# Designing a minibinder for a DUF2634 protein

The target is a DUF2634 domain-containing protein from Eubacteriales, or possibly one domain of it. Its binding site comprises two strands, their adjoining loops and one face of a helix.

Target sequence: MSISNINQFNWIDSFLSDISIRSNNVQMRIIAEESVTYKLSFIEYIALEYIGHWDESIIESIQADLQGELIEKALSEVKKNYLDTEIPFCEKHIYDTWIQVNIKISDGGEVKVVCKDITIEVTSE

Starting binder, 67 residues: SRQRIEIRPAGSRRKLVIERTDGEIRLRKEPYDAPPADRPARYSVTIGFPSGPVTVPAENAEVRRLQ

Here is the predicted structure of the unmutated complex.
């Protein structure tokens, strides 16, 4: 899955119903018009920020980029965590391609994820 | 073992629930009717690693932790 596919998808009037994190993956369930459900998986995440303001979870936009302020912040925290656990920090993580995904909620809230890859699965119910 | 954090926004009809169980963290909104409030609630949640702490700064919202 490429970031251009995420950025070209029409998310208007969808709502974010669930966020879960298992192992190193973030999973989100997004319910769109006509009861179509999307399951987004953010593979090997290193940061998740959720800013809430009101009750609404209606998605205004989802944008993925190879640049973002949270990427450097997240990598700094990963490096600090490895130093605290005495596991050698692999410099390959610095040179990996990281994706920052910004999900804007119509009420002013925002969800940000830094990860290596994004997958979309469509489920019908 | 199980950790549960509830963020109860002022003047809101829903609360944010964060649960950590056995290496899984779930964020969901549940029904909750707060008294009316003059100021909207504001909160944020930061999760940097599956094993790391969950940080919850909150303004105009009650935060409850269940241990």
């Amino acid at each position: 899955m490429s970031i251009s596919n995420i950025n070209q998808f029409n998310w208007i009037d969808s709502f974010l119903s669930d966020i879960s994190i298992r192992s190193n993956n973030v999973q989100m369930r997004i319910i769109a018009e006509e009861s179509v459900t999307y399951k987004l998986s953010f593979i090997e995440y290193i940061a998740l920020e959720y800013i809430g303001h009101w009750d609404e979870s209606i998605i205004e936009s989802i944008q993925a980029d190879l640049q973002g302020e949270l990427i450097e912040k997240a990598l700094s925290e990963v490096k600090k965590n490895y130093l605290d656990t005495e596991i050698p920090f692999c410099e390959k993580h610095i040179y990996d391609t990281w994706i920052q995904v910004n999900i804007k909620i119509s009420d002013g809230g925002e969800v940000k994820v830094v990860c290596k890859d994004i997958t979309i699965e469509v489920t019908s119910e | 073992s199980r950790q549960r954090i509830e963020i109860r926004p002022a003047g809101s009809r829903r609360k944010l629930v964060i649960e950590r169980t056995d290496g899984e963290i779930r964020l969901r909104k549940e029904p909750y009717d707060a008294p009316p409030a003059d100021r909207p609630a504001r909160y944020s949640v930061t999760i940097g690693f599956p094993s790391g702490p969950v940080t919850v700064p909150a303004e105009n919202a009650e935060v409850r932790r269940l241990q």

All structures and effects described here come from computational prediction, not measurement. Each variant is made from, and compared with, the current lead, meaning the best design so far.

## The loops around binder strand 4

Could A41->R with F49->T cost the binder some grip, given that A41 grazes target G52 and H53 and F49 rests on target V78 and N81? Yes, the predicted grip loosens, and no reliable binding arrangement emerges. Threonine may cover the helix less well than a ring does, though the arginine could also be responsible.

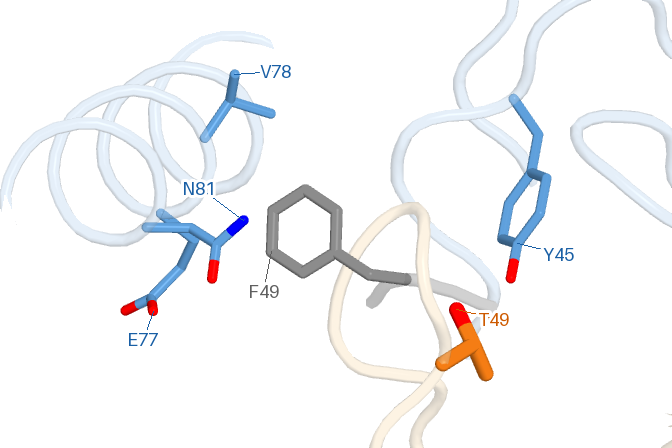
F49->T overlaid on the earlier pose near target Y45, V78 and N81, with the old side chain gray, the new one orange and target residues blue. Each close-up shows one of several predicted models, with close polar atoms joined by dashes; some don't hold up in repeat predictions, and the text doesn't count them.

Is the A37->P variant, at a loop position without lasting target contact, worth pursuing for binding? No, it is predicted to bind worse, and its placement is uncertain. No direct contact explains this, although proline may restrict the loop's shape.

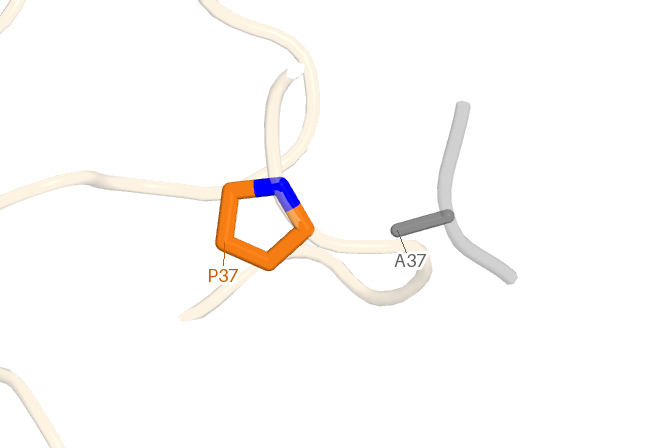
A37->P overlaid on the earlier pose, with no target residue close enough to draw.

Is binding enhanced by A41->V with F49->Y, replacing the alanine beside target G52 and H53 and the ring on target V78 and N81? Yes, predicted binding is greatly enhanced, and this becomes the current lead. V41 only brushes target H53. Y49 lies against target N24, I46, V78 and Y82, with a hydrogen bond to N24 and a backbone hydrogen bond to N81. A ring with a polar tip plausibly suits this mixed surface, but neither substitution is tested alone.

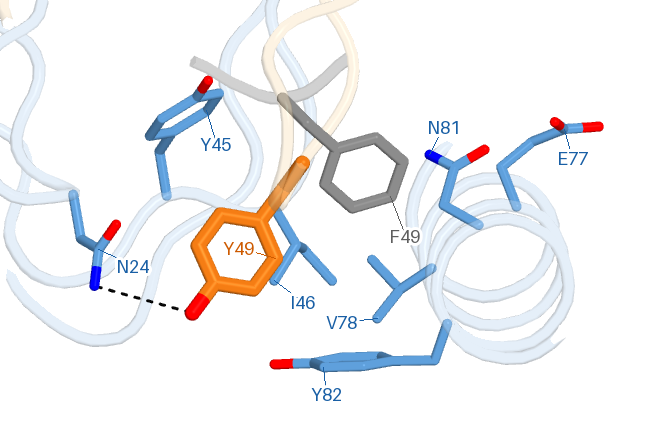
F49->Y among target N24, I46, V78, N81 and Y82.

Does R14->Q with Y49->L bring stronger binding than the current lead, where R14 touches target D55 and Y49 sits among N24, I46 and V78? No, modelled binding weakens sharply, leaving no dependable pose. Leucine lacks tyrosine's ring and hydroxyl, while glutamine removes a positive charge beside an aspartate; either could matter.

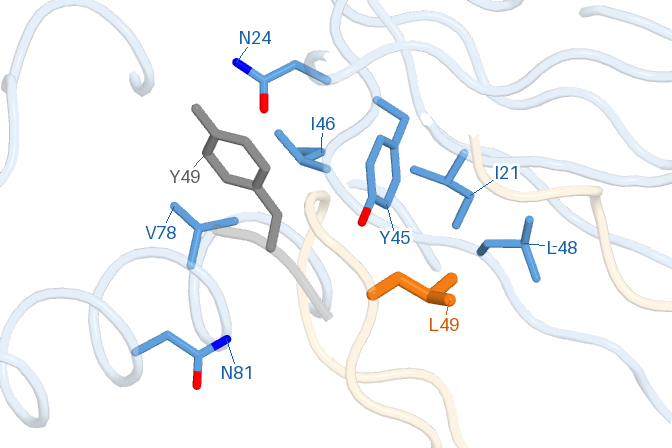
Y49->L overlaid on the earlier pose near target N24, I46, V78 and N81.

## Contacts around target Y50 to D55

Would L16->F with L27->R make a stronger or weaker binder, when both leucines touch target Y50 and L27 also contacts and pairs backbones with target I19? Much weaker, by prediction, with no clear placement. A larger ring and a partly buried charge may each disturb this hydrophobic cluster.

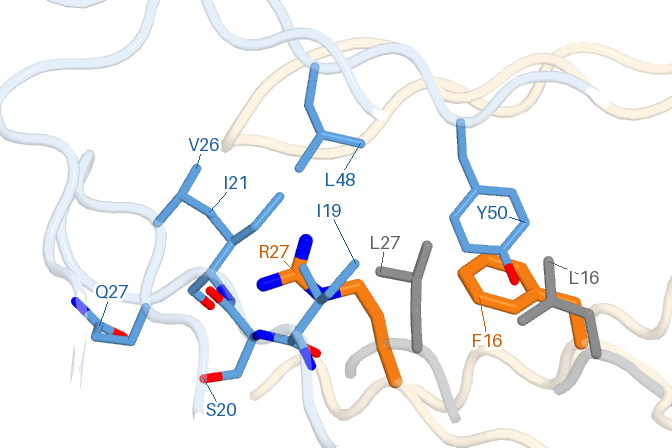
L16->F and L27->R overlaid on the earlier pose near target I19, I21, L48 and Y50.

Does R14->Y with K29->V reduce affinity, given that R14 touches target D55 and K29 hydrogen-bonds to target Y50 and the W54 backbone? Yes, predicted affinity falls steeply. Y14 still meets D55, but V29 only skims target S57, and binder S12 loses its hydrogen bond to D55. Losing lysine's long reach and hydrogen-bonding tip is a likely contributor, though not an isolated one.

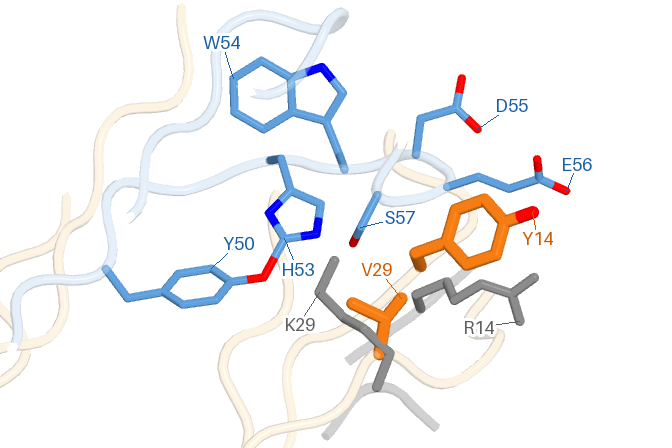
R14->Y and K29->V beside target Y50, W54, D55 and S57.

## Along binder strand 4

Could Y43->F cost some grip, where the tyrosine lies on target Y50, G52 and H53, pairs backbones with G52 and hydrogen-bonds to H53? Yes, the computed grip loosens greatly, and the pose becomes uncertain. Only the hydroxyl is removed, suggesting that this ring needs its polar tip.

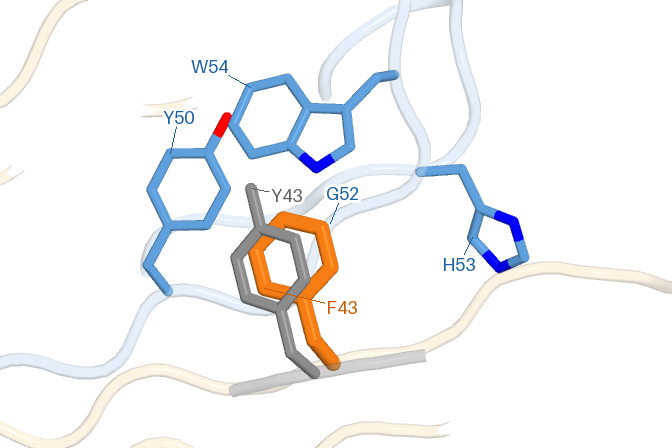
Y43->F beside target Y50, G52, H53 and W54.

Is T46->M with I47->L worth pursuing, when T46 grazes target L48 and E49, and I47 touches target I21 and L48, pairing backbones with the latter? Not for binding, which is predicted to be about unchanged, so the current lead stays. M46 reaches target E49, L70 and K73, while L47 keeps L48 but leaves I21. The gains and losses may cancel.

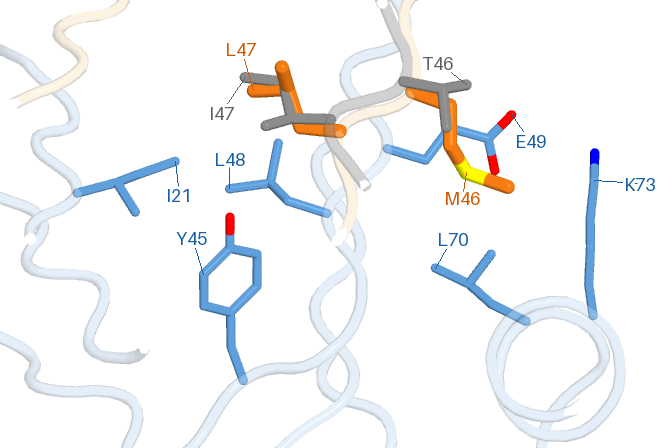
T46->M and I47->L near target I21, L48, E49, L70 and K73.

Is binding enhanced by S44->F, which replaces a serine resting on target I51? No, predicted binding is greatly diminished, and the binder finds no settled position. Although isoleucine is a hydrophobic neighbor, there may be too little room for a ring beside the paired strands.

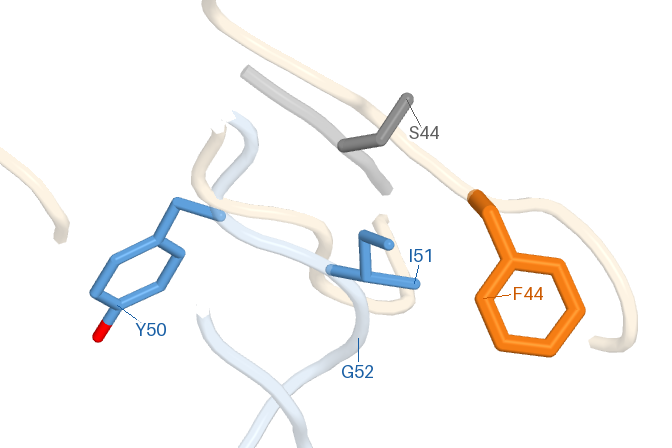
S44->F overlaid on the earlier pose beside target Y50, I51 and G52.

## Binder strands 1 and 3

Does E24->R bring stronger binding than the current lead, whose glutamate touches target S20 and forms a salt bridge with target R22? No, computed binding weakens severely, and no trustworthy pose remains. Reversing the charge probably turns attraction to R22 into repulsion.

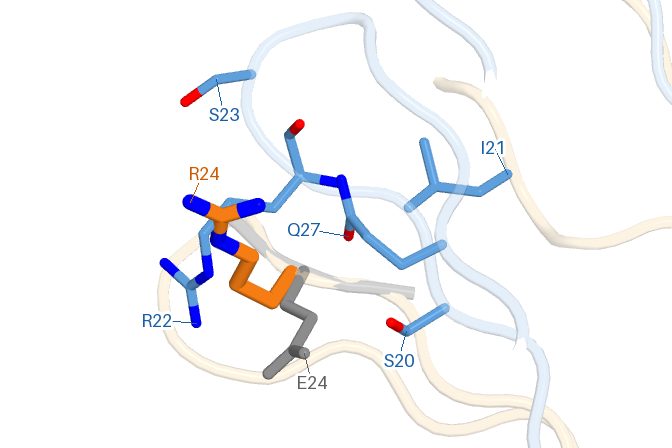
E24->R overlaid on the earlier pose near target S20, R22 and S23.

Would P9->Y with R26->L make a stronger or weaker binder, given that P9 sits against target H53 and R26 lightly meets target I19 and S20? Far weaker in the prediction, with the complex poorly defined. Proline may help shape strand 1, and arginine may suit its surroundings better than leucine, but the contacts do not settle the cause.

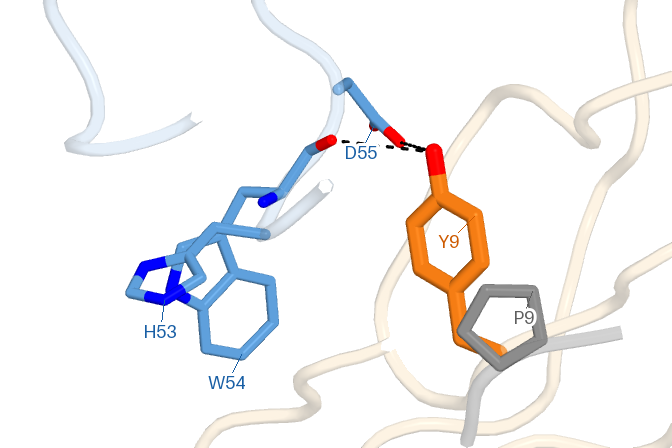
P9->Y near target H53, W54 and D55.

## The helix face and the binder's periphery

Does G48->F reduce affinity, replacing a glycine whose backbone hydrogen-bonds to target Y45? No, it raises predicted affinity and joins the current lead. F48 nestles against target A47 and the helix residues K73, A74 and E77. The ring likely fills vacant space over the alanines and the nonpolar stems of the charged side chains.

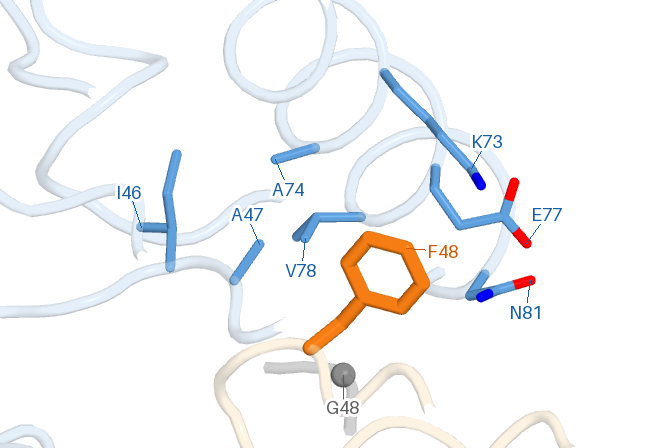
G48->F beside target A47, K73, A74 and E77.

Could P57->E, at a strand 5 position with no persistent target contact, cost some grip? No, the predicted grip tightens, and the substitution is kept. E57 also stays clear of the target. Elsewhere, binder V41 and R42 gain contacts with target H53, and K29 with the E56 backbone, while binder S12 and S44 lose contacts. Replacing proline may make the strand more regular, but no direct contact explains the result.

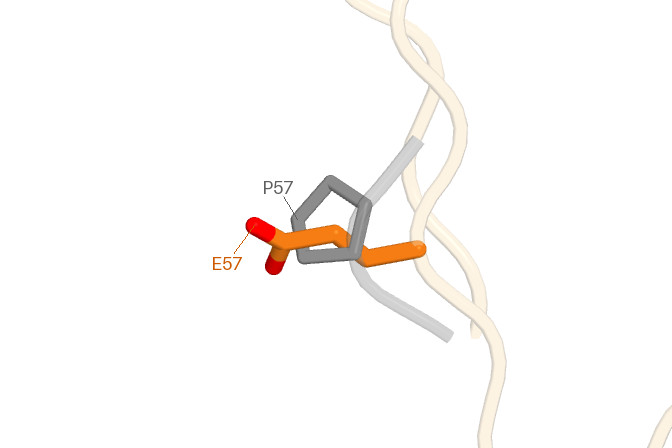
P57->E, with no target residue close enough to draw.

Is V41->A with S51->N worth pursuing, when V41 touches target H53 and bonds to it through its backbone, and S51 hydrogen-bonds to target Y45? Yes, it is predicted to bind better, and both substitutions carry forward. The restored A41 merely grazes target G52 and H53. N51 keeps the Y45 bond, leans on that ring and adds a hydrogen bond to the target S23 backbone. Its longer amide may help by bridging two target loops, though the alanine could contribute too.

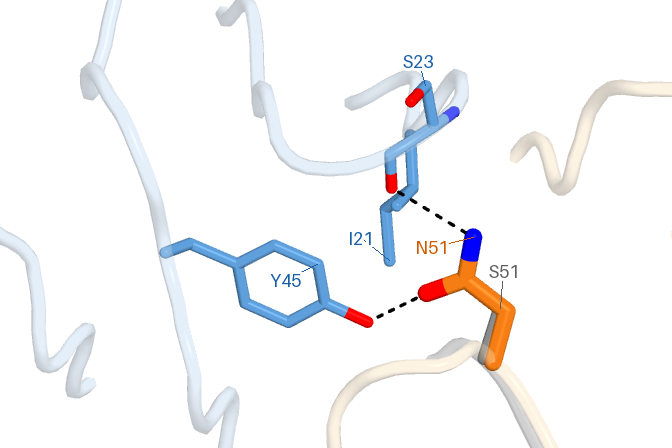
S51->N near target I21, S23 and Y45.

## The target loop from H53 to S57

Is binding enhanced by P40->V with A41->M, where P40 rests on target W54 and A41 skims target G52 and H53? No, modelled binding is much diminished. M41 settles against H53, but V40 has no lasting contact, and binder K29 and R42 lose their links to target E56 and H53, respectively. Proline may both fit the tryptophan ring and hold the binder loop in shape.

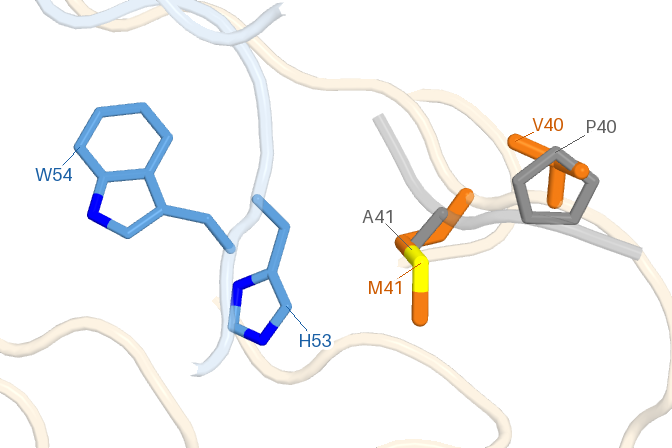
P40->V and A41->M beside target H53 and W54.

Does L16->I with Y43->R bring stronger binding than the current lead, in which both residues touch target Y50 and Y43 pairs backbones with target G52? No, predicted binding weakens greatly, and the binder shifts. I16 still meets Y50, but R43 makes no stable contact, and binder P40 and R42 leave the target loop. Together with the Y43->F result, this suggests a specific need for tyrosine.

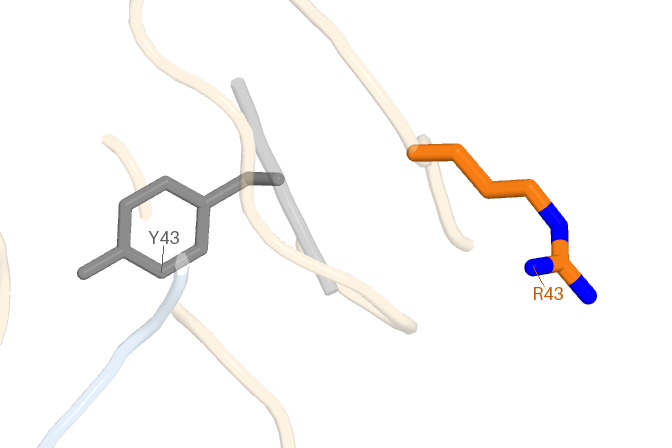
Y43->R with the old binder overlaid on the new pose and no target residue close enough to draw.

Does R14->L reduce affinity by removing the arginine that lies against target D55? No, predicted affinity stays about the same, and the current lead is retained. L14 still touches D55 and adds a backbone hydrogen bond to it, while binder R26 gains a salt bridge with target D18. A positive charge at position 14 therefore seems dispensable.

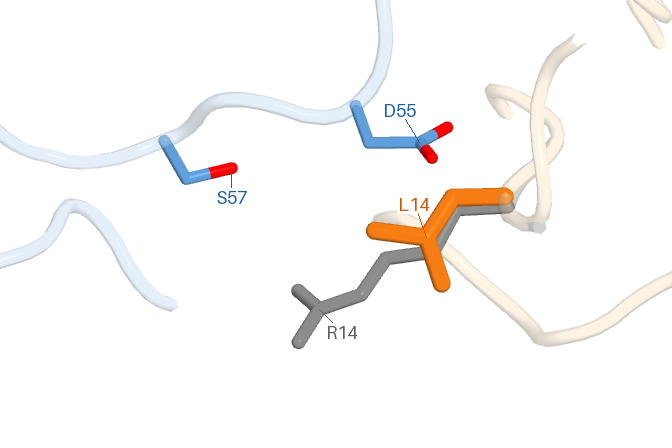
R14->L beside target D55 and S57.

Would G23->A with R42->F make a stronger or weaker binder, given that G23 brushes target I21, R22 and S23 and R42 rests on target H53? Much weaker, as computed, with no convincing pose. Alanine may strain a turn suited to glycine, or a rigid ring may fit H53 less well than flexible arginine; the two cannot be separated here.

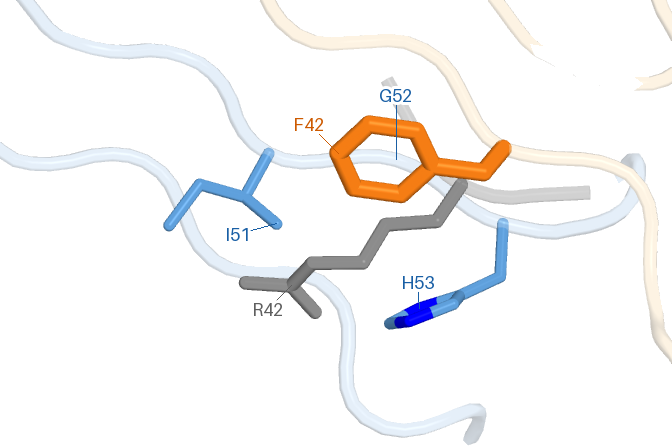
R42->F overlaid on the earlier pose near target I51, G52 and H53.

## The whole interface

The best design carries G48->F, F49->Y, S51->N and P57->E. It has a confidently modelled interface and is predicted to bind far better than the starting binder.

Final sequence: SRQRIEIRPAGSRRKLVIERTDGEIRLRKEPYDAPPADRPARYSVTIFYPNGPVTVEAENAEVRRLQ

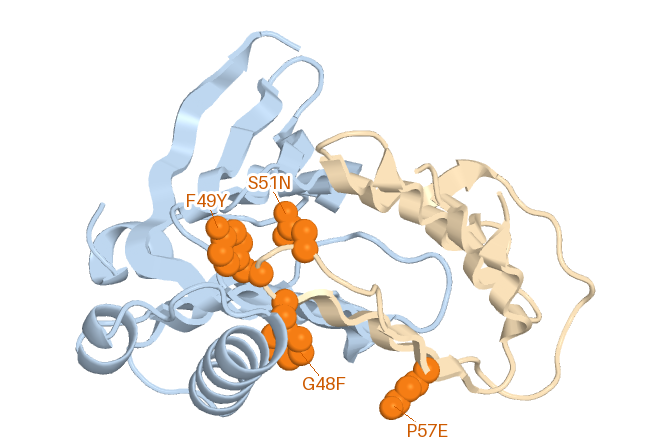
The final complex, with the target pale blue, the binder pale orange and side chains that differ from the start as orange spheres.

The predictions favor a binder that pairs backbones with both target strands: I25 and L27 with target I21 and I19, and Y43, V45, I47 and Y49 with target G52, Y50, L48 and I46. On that frame, they favor tyrosines at 43 and 49, an aromatic ring at 48 against the helix, and an acid at 24 opposite target R22. Away from the interface, they prefer glutamate to proline at 57.

Paired substitutions give less certain support for leucines at 16 and 27 on target Y50, lysine at 29 to reach the loop backbone, proline at 40 on target W54, a small residue at 41 and an amide at 51. The predictions argue against a bulky ring at 44, a positive charge at 24 or, probably, 27, and giving up either tyrosine.